Target, a C-type cytochrome from Campylobacterota: MKKLAVLTLAAATAVTLMAADGAALYKKCAGCHGMHGEKKALGKSAPIKGWSKEKLVEALKGYKAGTRNVYGMGALMKGQVANLSDADIEALADYISKL

Starting minibinder, 93 residues: SEYEKKLFDVVSDINIEAFKLMEKENKKIKSEDAKKKSIAELSNFIKILRNTVIKIIDKGVDVDSFSIKNKKYKKLFKKFKKKVKEVVKEHNQ

This is the structural model for those sequences.
Amino acid sequence: MKKLAVLTLAAATAVTLMAADGAALYKKCAGCHGMHGEKKALGKSAPIKGWSKEKLVEALKGYKAGTRNVYGMGALMKGQVANLSDADIEALADYISKL
Amino acid sequence: SEYEKKLFDVVSDINIEAFKLMEKENKKIKSEDAKKKSIAELSNFIKILRNTVIKIIDKGVDVDSFSIKNKKYKKLFKKFKKKVKEVVKEHNQ
């Protein structure tokens, strides 16, 4: 009984050590999108404040893949998000959705 | 913080100026490869500005320890450093 509970706790702890840091990732976005997603990026794009996590994941994946080109910004946004992993995108989208 | 917001506002303002400079230049460019290169240069400049501000916030480094190689954006980077110094000076008073 007690040995099983200890193994379960250790496994859960190991999973959490690999979580991406959405707040740290967002610092790289704040110069264009504002600290709270409130700015029109480069004076052009709609603010991202108020977007759902699911909408943000879709948009970020589209920019990374080079298939999204909203406001003619696809090439610039691809350059900004090209190195984000799927886990990074999930963490970033979750963080932005809560702004 | 108000300090962090003011620093990122400087980045935002300079990013807008750099984007307008790139747009003006690209109207004269006919080659799609040259346009892609121009956009990549802007993307790199945007990264330099935000990374500089992040280091100032996290580590308190002097903005004058930073420089850029791209001659196209050298004047705007000088303007950026001046505005950052104004924000840092206000914060330290």
């Amino acid at each position: 009984m007690k040995k099983l509970a200890v193994l379960t706790l250790a496994a859960a702890t190991a999973v959490t050590l690999m979580a991406a840091d959405g707040a740290a990732l967002y610092k790289k976005c704040a110069g264009c999108h504002g600290m709270h997603g409130e700015k029109k990026a480069l004076g052009k794009s709609a603010p991202i404040k108020g977007w759902s996590k699911e909408k943000l994941v879709e948009a970020l994946k589209g920019y990374k893949a080079g298939t999204r080109n909203v406001y003619g910004m696809g090439a610039l946004m691809k350059g900004q998000v090209a190195n984000l992993s799927d886990a990074d995108i999930e963490a970033l989208a979750d963080y932005i959705s809560k702004l | 913080s108000e300090y962090e917001k003011k620093l990122f506002d400087v980045v935002s303002d300079i990013n807008i100026e750099a984007f307008k400079l790139m747009e003006k230049e690209n109207k004269k460019i006919k080659s799609e490869d040259a346009k892609k290169k121009s956009i990549a240069e802007l993307s790199n400049f945007i990264k330099i500005l935000r990374n500089t501000v992040i280091k100032i916030i996290d580590k308190g480094v002097d903005v004058d320890s930073f420089s850029i190689k791209n001659k196209k954006y050298k004047k705007l980077f000088k303007k950026f450093k001046k505005k950052v110094k104004e924000v840092v000076k206000e914060h330290n008073q």

The site on the target runs from Lys27 through Gly31, Cys32 and Met35 into a loop carrying Lys39, Leu42 and Lys44, and includes a helical patch from Met73 to Gln80. The binder's first helix lies along Gly31, Met35 and the loop, while its second covers the helical patch and reaches Lys27 and Lys28. All structures and binding effects here are model predictions and should not be taken as experimental findings. Each trial is compared with the parent sequence, the best design up to that point.

The first trial is N15M, at a helix 1 asparagine that only grazes the target's Gly31, Cys32 and Leu42. If we introduce it, the prediction is much looser binding. The model can no longer place the binder reliably, so there are no new contacts to read. Possibly the longer methionine finds no room this close to the target.

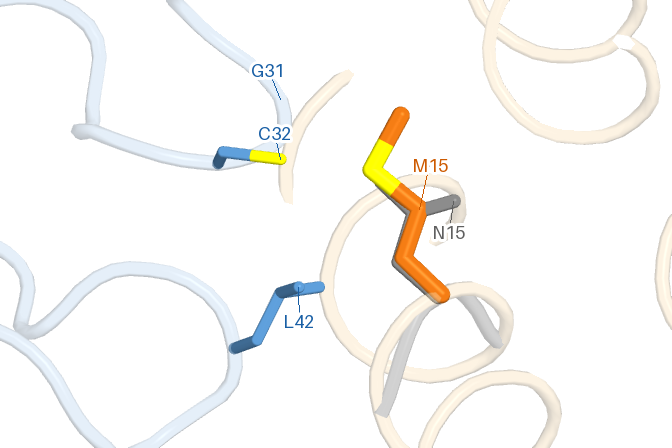
N15M beside the target's Gly31, Cys32 and Leu42, with the old side chain in gray, the new one in orange and target residues in blue. Each close-up shows one of several predicted models, with close polar atoms joined by dashes; a bond that most other predictions lack is treated as absent in the text.

R50M replaces a helix 2 arginine that lies against the target's Lys28 and hydrogen-bonds to its backbone and to Gln80. According to the structural model, this decreases binding. Methionine rests on Lys28 and Gly31 but makes neither hydrogen bond, so it probably keeps much of the bulk without the polar contacts that offset it.

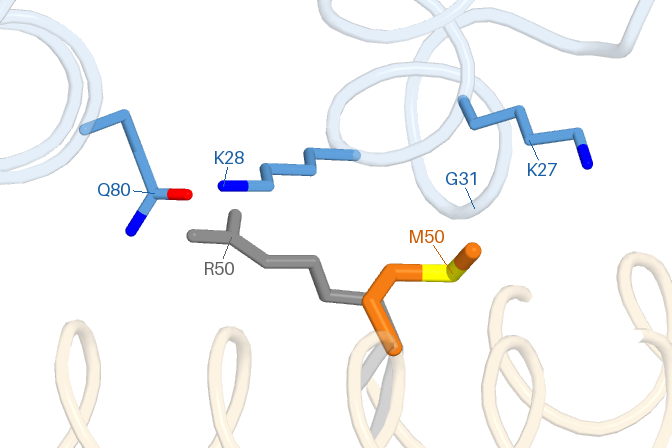
R50M with the target's Lys27, Lys28, Gly31 and Gln80.

Next the binder is changed by E4K, K5R, F8W and R50E together. In helix 1, Glu4 touches the target's Met35, Lys5 brushes it, and Phe8 covers Ala30 and Met35; Arg50 still holds Lys28 and Gln80. What follows is a large predicted impairment. Lys4 and Arg5 both meet Met35, Trp8 spreads onto Lys27 and Gly31 as well, and Glu50 touches Lys28 without the arginine's hydrogen bonds. Extra positive charge facing a lysine-rich site could hurt, as could either of the other changes, but the four cannot be separated.

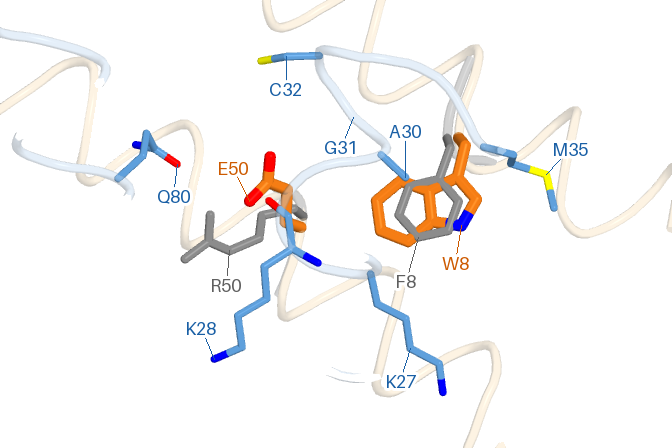
F8W and R50E with the target's Lys27, Lys28, Ala30, Gly31, Met35 and Gln80.

R50S cuts that same arginine, with its bonds to the target's Lys28 and Gln80, down to serine. The computed verdict is a gain, and R50S enters the parent sequence. Ser50 hardly reaches Lys28, so new contacts are not the explanation. Since methionine also removes the charge and fares worse, I suspect a small polar side chain simply fits here more easily than a long one.

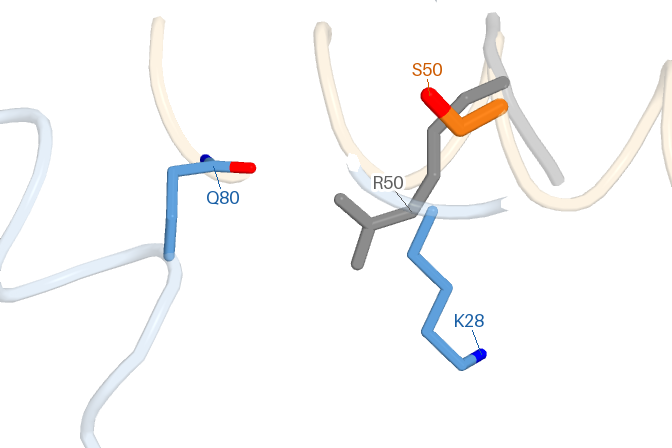
R50S with the target's Lys28 and Gln80.

E23A removes a helix 1 glutamate that formed a salt bridge with the target's Lys44 at the start but only skims it in the current parent. With alanine there, we see steady predicted binding, and the parent is kept. Ala23 makes no lasting contact, which suggests this peripheral charge pair contributes little.

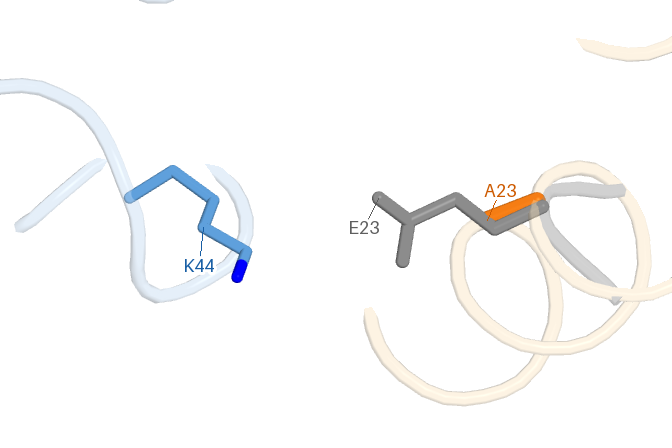
E23A with the target's Lys44.

I29L falls in a binder loop, where the isoleucine has no persistent contact with the target. The model finds binding essentially unaffected, and the substitution is not retained. Leucine stays clear of the target too, as one might expect of a conservative swap away from the interface.

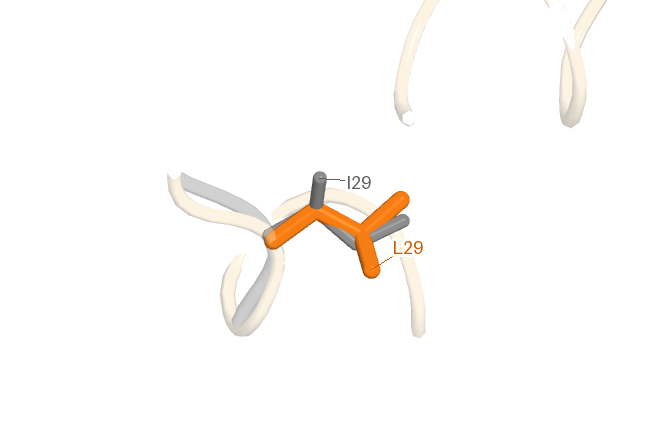
I29L, with no target residue near enough to be drawn.

The next trial combines F8V, F19P, L42Q and K47A. The binder's Phe8 sits on the target's Lys27, Ala30 and Met35, and its Phe19 on Leu42, Lys44 and Met73. In helix 2, the binder's own Leu42 meets the target's Leu76, while Lys47 bonds to the Gly79 backbone and leans on Gln80. The predicted consequence is severe impairment, with no dependable arrangement of the complex. Stripping hydrophobic surface from both helices and putting a proline into one are plausible causes, though no single substitution can be blamed.

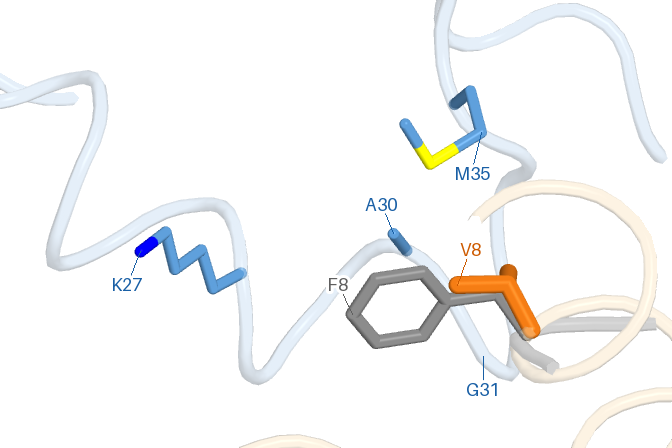
F8V, one of this trial's substitutions, with the target's Lys27, Ala30, Gly31 and Met35.

Now take S1D, K47Q, S50E and N51Q. Ser1, at the binder's tip, is marginally in touch with the target's Met35. In helix 2, Lys47 engages Gly79 and Gln80, Ser50 grazes Lys28, and Asn51 hydrogen-bonds to Lys28. The modelled verdict is a heavy loss. Asp1 remains marginal, Gln47 keeps the Gly79 bond but leaves Gln80, and Gln51 lets go of the target. Glu50 lies against Lys28 and bonds to the Gly31 backbone. Both sets containing Glu50 do badly, consistent with a preference for a small residue there, but neither isolates it.

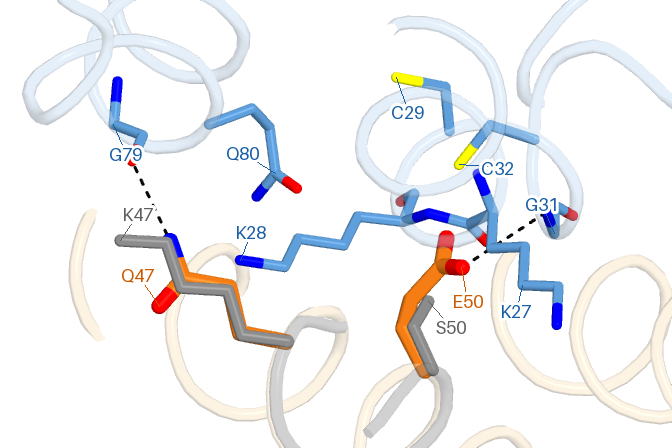
S50E and K47Q with the target's Lys28, Gly31, Gly79 and Gln80.

D9V replaces the helix 1 aspartate that forms a salt bridge with the target's Lys39. If we make this change, the model gives much looser binding. Val9 does not engage the target, and the binder's Ser12 loses both its backbone hydrogen bond to Gly31 and its contact with Lys39. A new contact between the binder's Ile46 and the target's Cys32 does not compensate. The salt bridge seems to hold this stretch of helix in position.

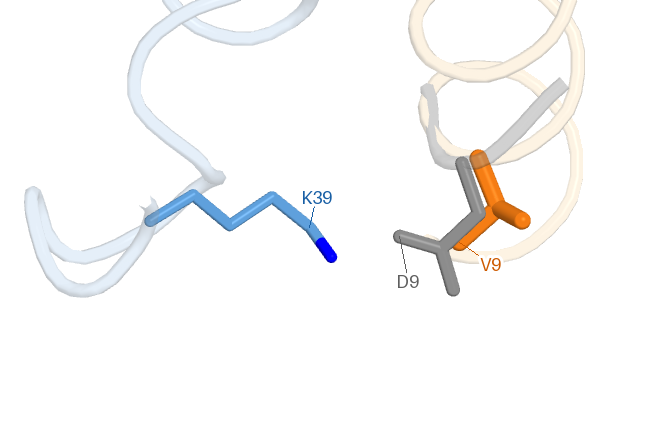
D9V with the target's Lys39.

S12Y acts one turn along, on the serine that touches the target's Lys39 and shares a backbone hydrogen bond with Gly31. According to the model, it increases binding, and it joins R50S in the parent sequence. Tyr12 keeps the backbone bond, lies across Gly31, Cys32, Lys39 and Lys40, and hydrogen-bonds to the Lys40 backbone. Elsewhere, the binder's Asn15 gains a bond to the Gly31 backbone and its Ile46 meets Cys32. The ring probably fills space that serine left open, with the hydroxyl finding a polar partner at the far end.

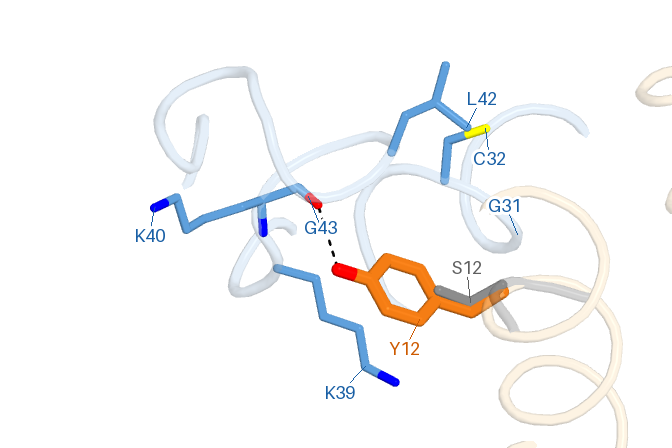
S12Y with the target's Gly31, Cys32, Lys39 and Lys40.

Helix 1 is then changed by E4D, K5H, Y12N and E23H. Glu4 and Lys5 rest on the target's Met35, Tyr12 spans Gly31, Cys32, Lys39 and Lys40, and Glu23 just reaches Lys44. The computed result is impairment. Asp4 and His5 stay on Met35, His5 adds a hydrogen bond to the target's His36, and His23 makes no stable contact. Asn12 bonds to Gly31 and touches Lys39 but gives up Cys32 and Lys40. Losing the ring is a likely contributor, although the other substitutions may share the cost.

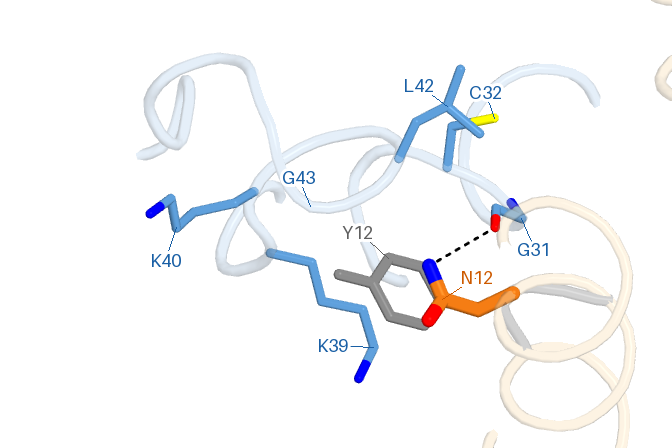
Y12N with the target's Gly31, Cys32, Lys39 and Lys40.

Y12E alone exchanges that tyrosine, and its broad contact from the target's Gly31 to Lys40, for an acid. The predicted verdict is a loss. Glu12 does form a salt bridge with Lys39, and the binder's Ser50 gains a bond to the Lys28 backbone, but position 12 loses Gly31, Cys32 and Lys40, and Ile46 comes off Cys32. Even beside lysines, shape appears to matter more here than charge.

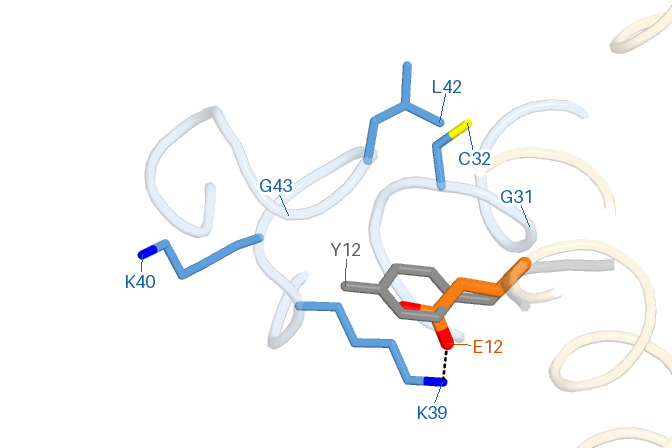
Y12E with the target's Gly31, Cys32, Lys39 and Lys40.

K5E, D58E, L76H and K78D come as a group. Lys5 touches the target's Met35, and Asp58 in helix 2 pairs with Lys27; the binder's Leu76 and Lys78, in helix 3, are out of contact. On introducing them, we see tighter predicted binding, and all four pass into the parent sequence. The contacts do not explain this: Glu5 stays on Met35 but sits near the like-charged Glu38, Glu58 loses the salt bridge, and His76 and Asp78 remain off the interface. A less positive binder may suit this lysine-rich site, but no one substitution can take the credit.

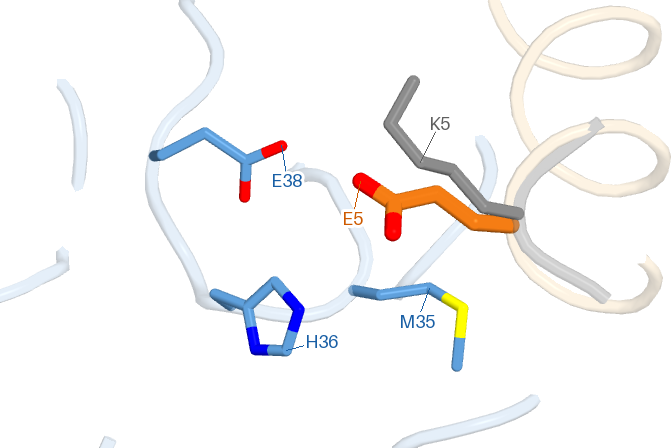
K5E with the target's Met35, His36 and Glu38.

F8Y adds a hydroxyl to the ring lying over the target's Lys27, Ala30 and Met35. The structural model leaves binding about where it was, so Phe8 stays. Tyr8 keeps Ala30 and Met35 and bonds to the Lys27 backbone, while the binder's Ser50 bonds to the Lys28 backbone and its Glu58 pairs with Lys27. These additions may only repay the cost of taking polar groups out of water.

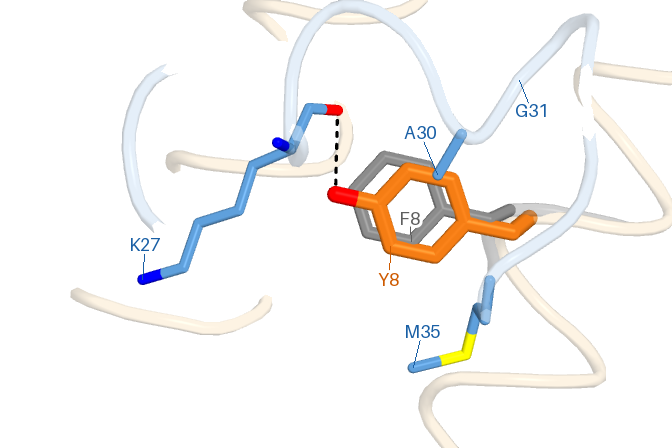
F8Y with the target's Lys27, Ala30, Gly31 and Met35.

With V11S, the binder loses a helix 1 valine that rests on the target's Gly31. No net effect on binding is predicted, and the parent is unchanged. Ser11 only brushes Gly31, but the binder's Asn15 now meets Cys32 and its Ser50 bonds to the Lys28 backbone, perhaps making up the difference.

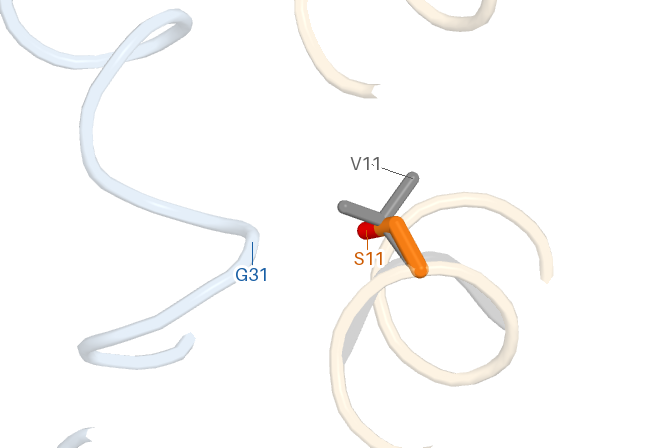
V11S with the target's Gly31.

L42I alters the binder's helix 2 leucine that lies against the target's Leu76. The computed verdict is neutral, and leucine is kept. Ile42 makes only slight contact with Leu76, while the binder's Phe19 picks that residue up, so neighbouring hydrophobic side chains seem able to share the job.

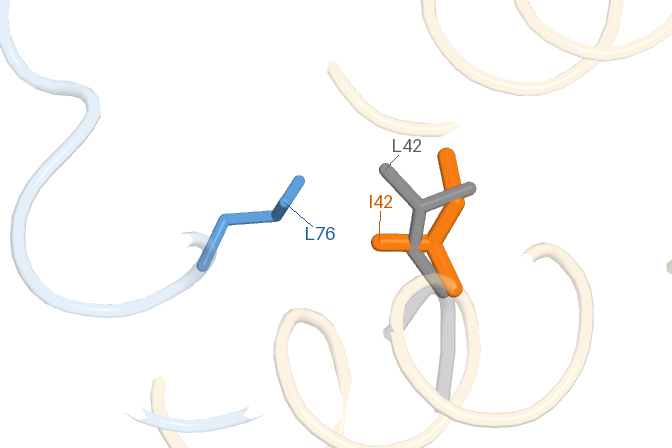
L42I with the target's Leu76.

The best design overall carries K5E, S12Y, R50S, D58E, L76H and K78D. It is predicted to bind far better than the start, with a confidently modelled interface.

Final sequence: SEYEEKLFDVVYDINIEAFKLMEKENKKIKSEDAKKKSIAELSNFIKILSNTVIKIIEKGVDVDSFSIKNKKYKKHFDKFKKKVKEVVKEHNQ

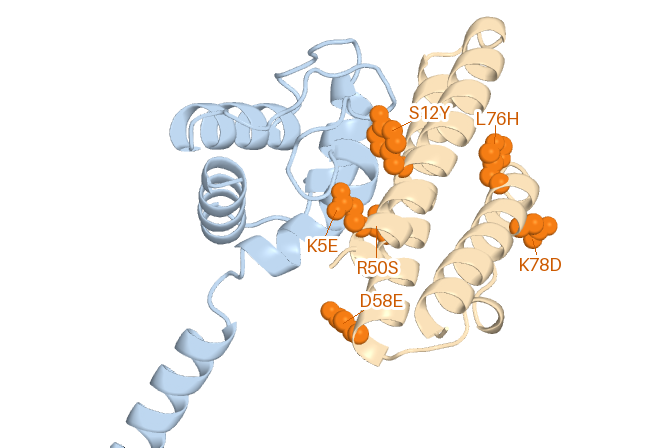
The final complex, with the target in pale blue, the binder in pale orange and the side chains that differ from the start as orange spheres.

What the predictions favor against this target is a first helix held closely along Gly31 and the Lys39 loop. That means an aspartate at binder position 9 to pair with Lys39, tyrosine at 12 to cover Cys32 and reach the Lys40 backbone, and the compact asparagine at 15. Phenylalanine and tyrosine serve about equally at 8, over the target's Ala30 and Met35. On the second helix, they favor a small serine at 50, opposite Lys28.

The modelled interface also rests on the binder's hydrophobic Ile16, Phe19, Ile39, Leu42 and Ile46, facing the target's Leu42, Met73, Ala75 and Leu76, and on its polar Ser43, Lys47 and Asn51, bonding to Gln80, Gly79 and Lys28, though most of these are not tested singly. Binder positions 11, 23, 29 and 42 tolerate the substitutions tried, and a lower positive charge may help. The predictions argue against methionine at 15 or 50, removing the acid at 9, trading the ring at 12 for a salt bridge, and disrupting several hydrophobic contacts at once.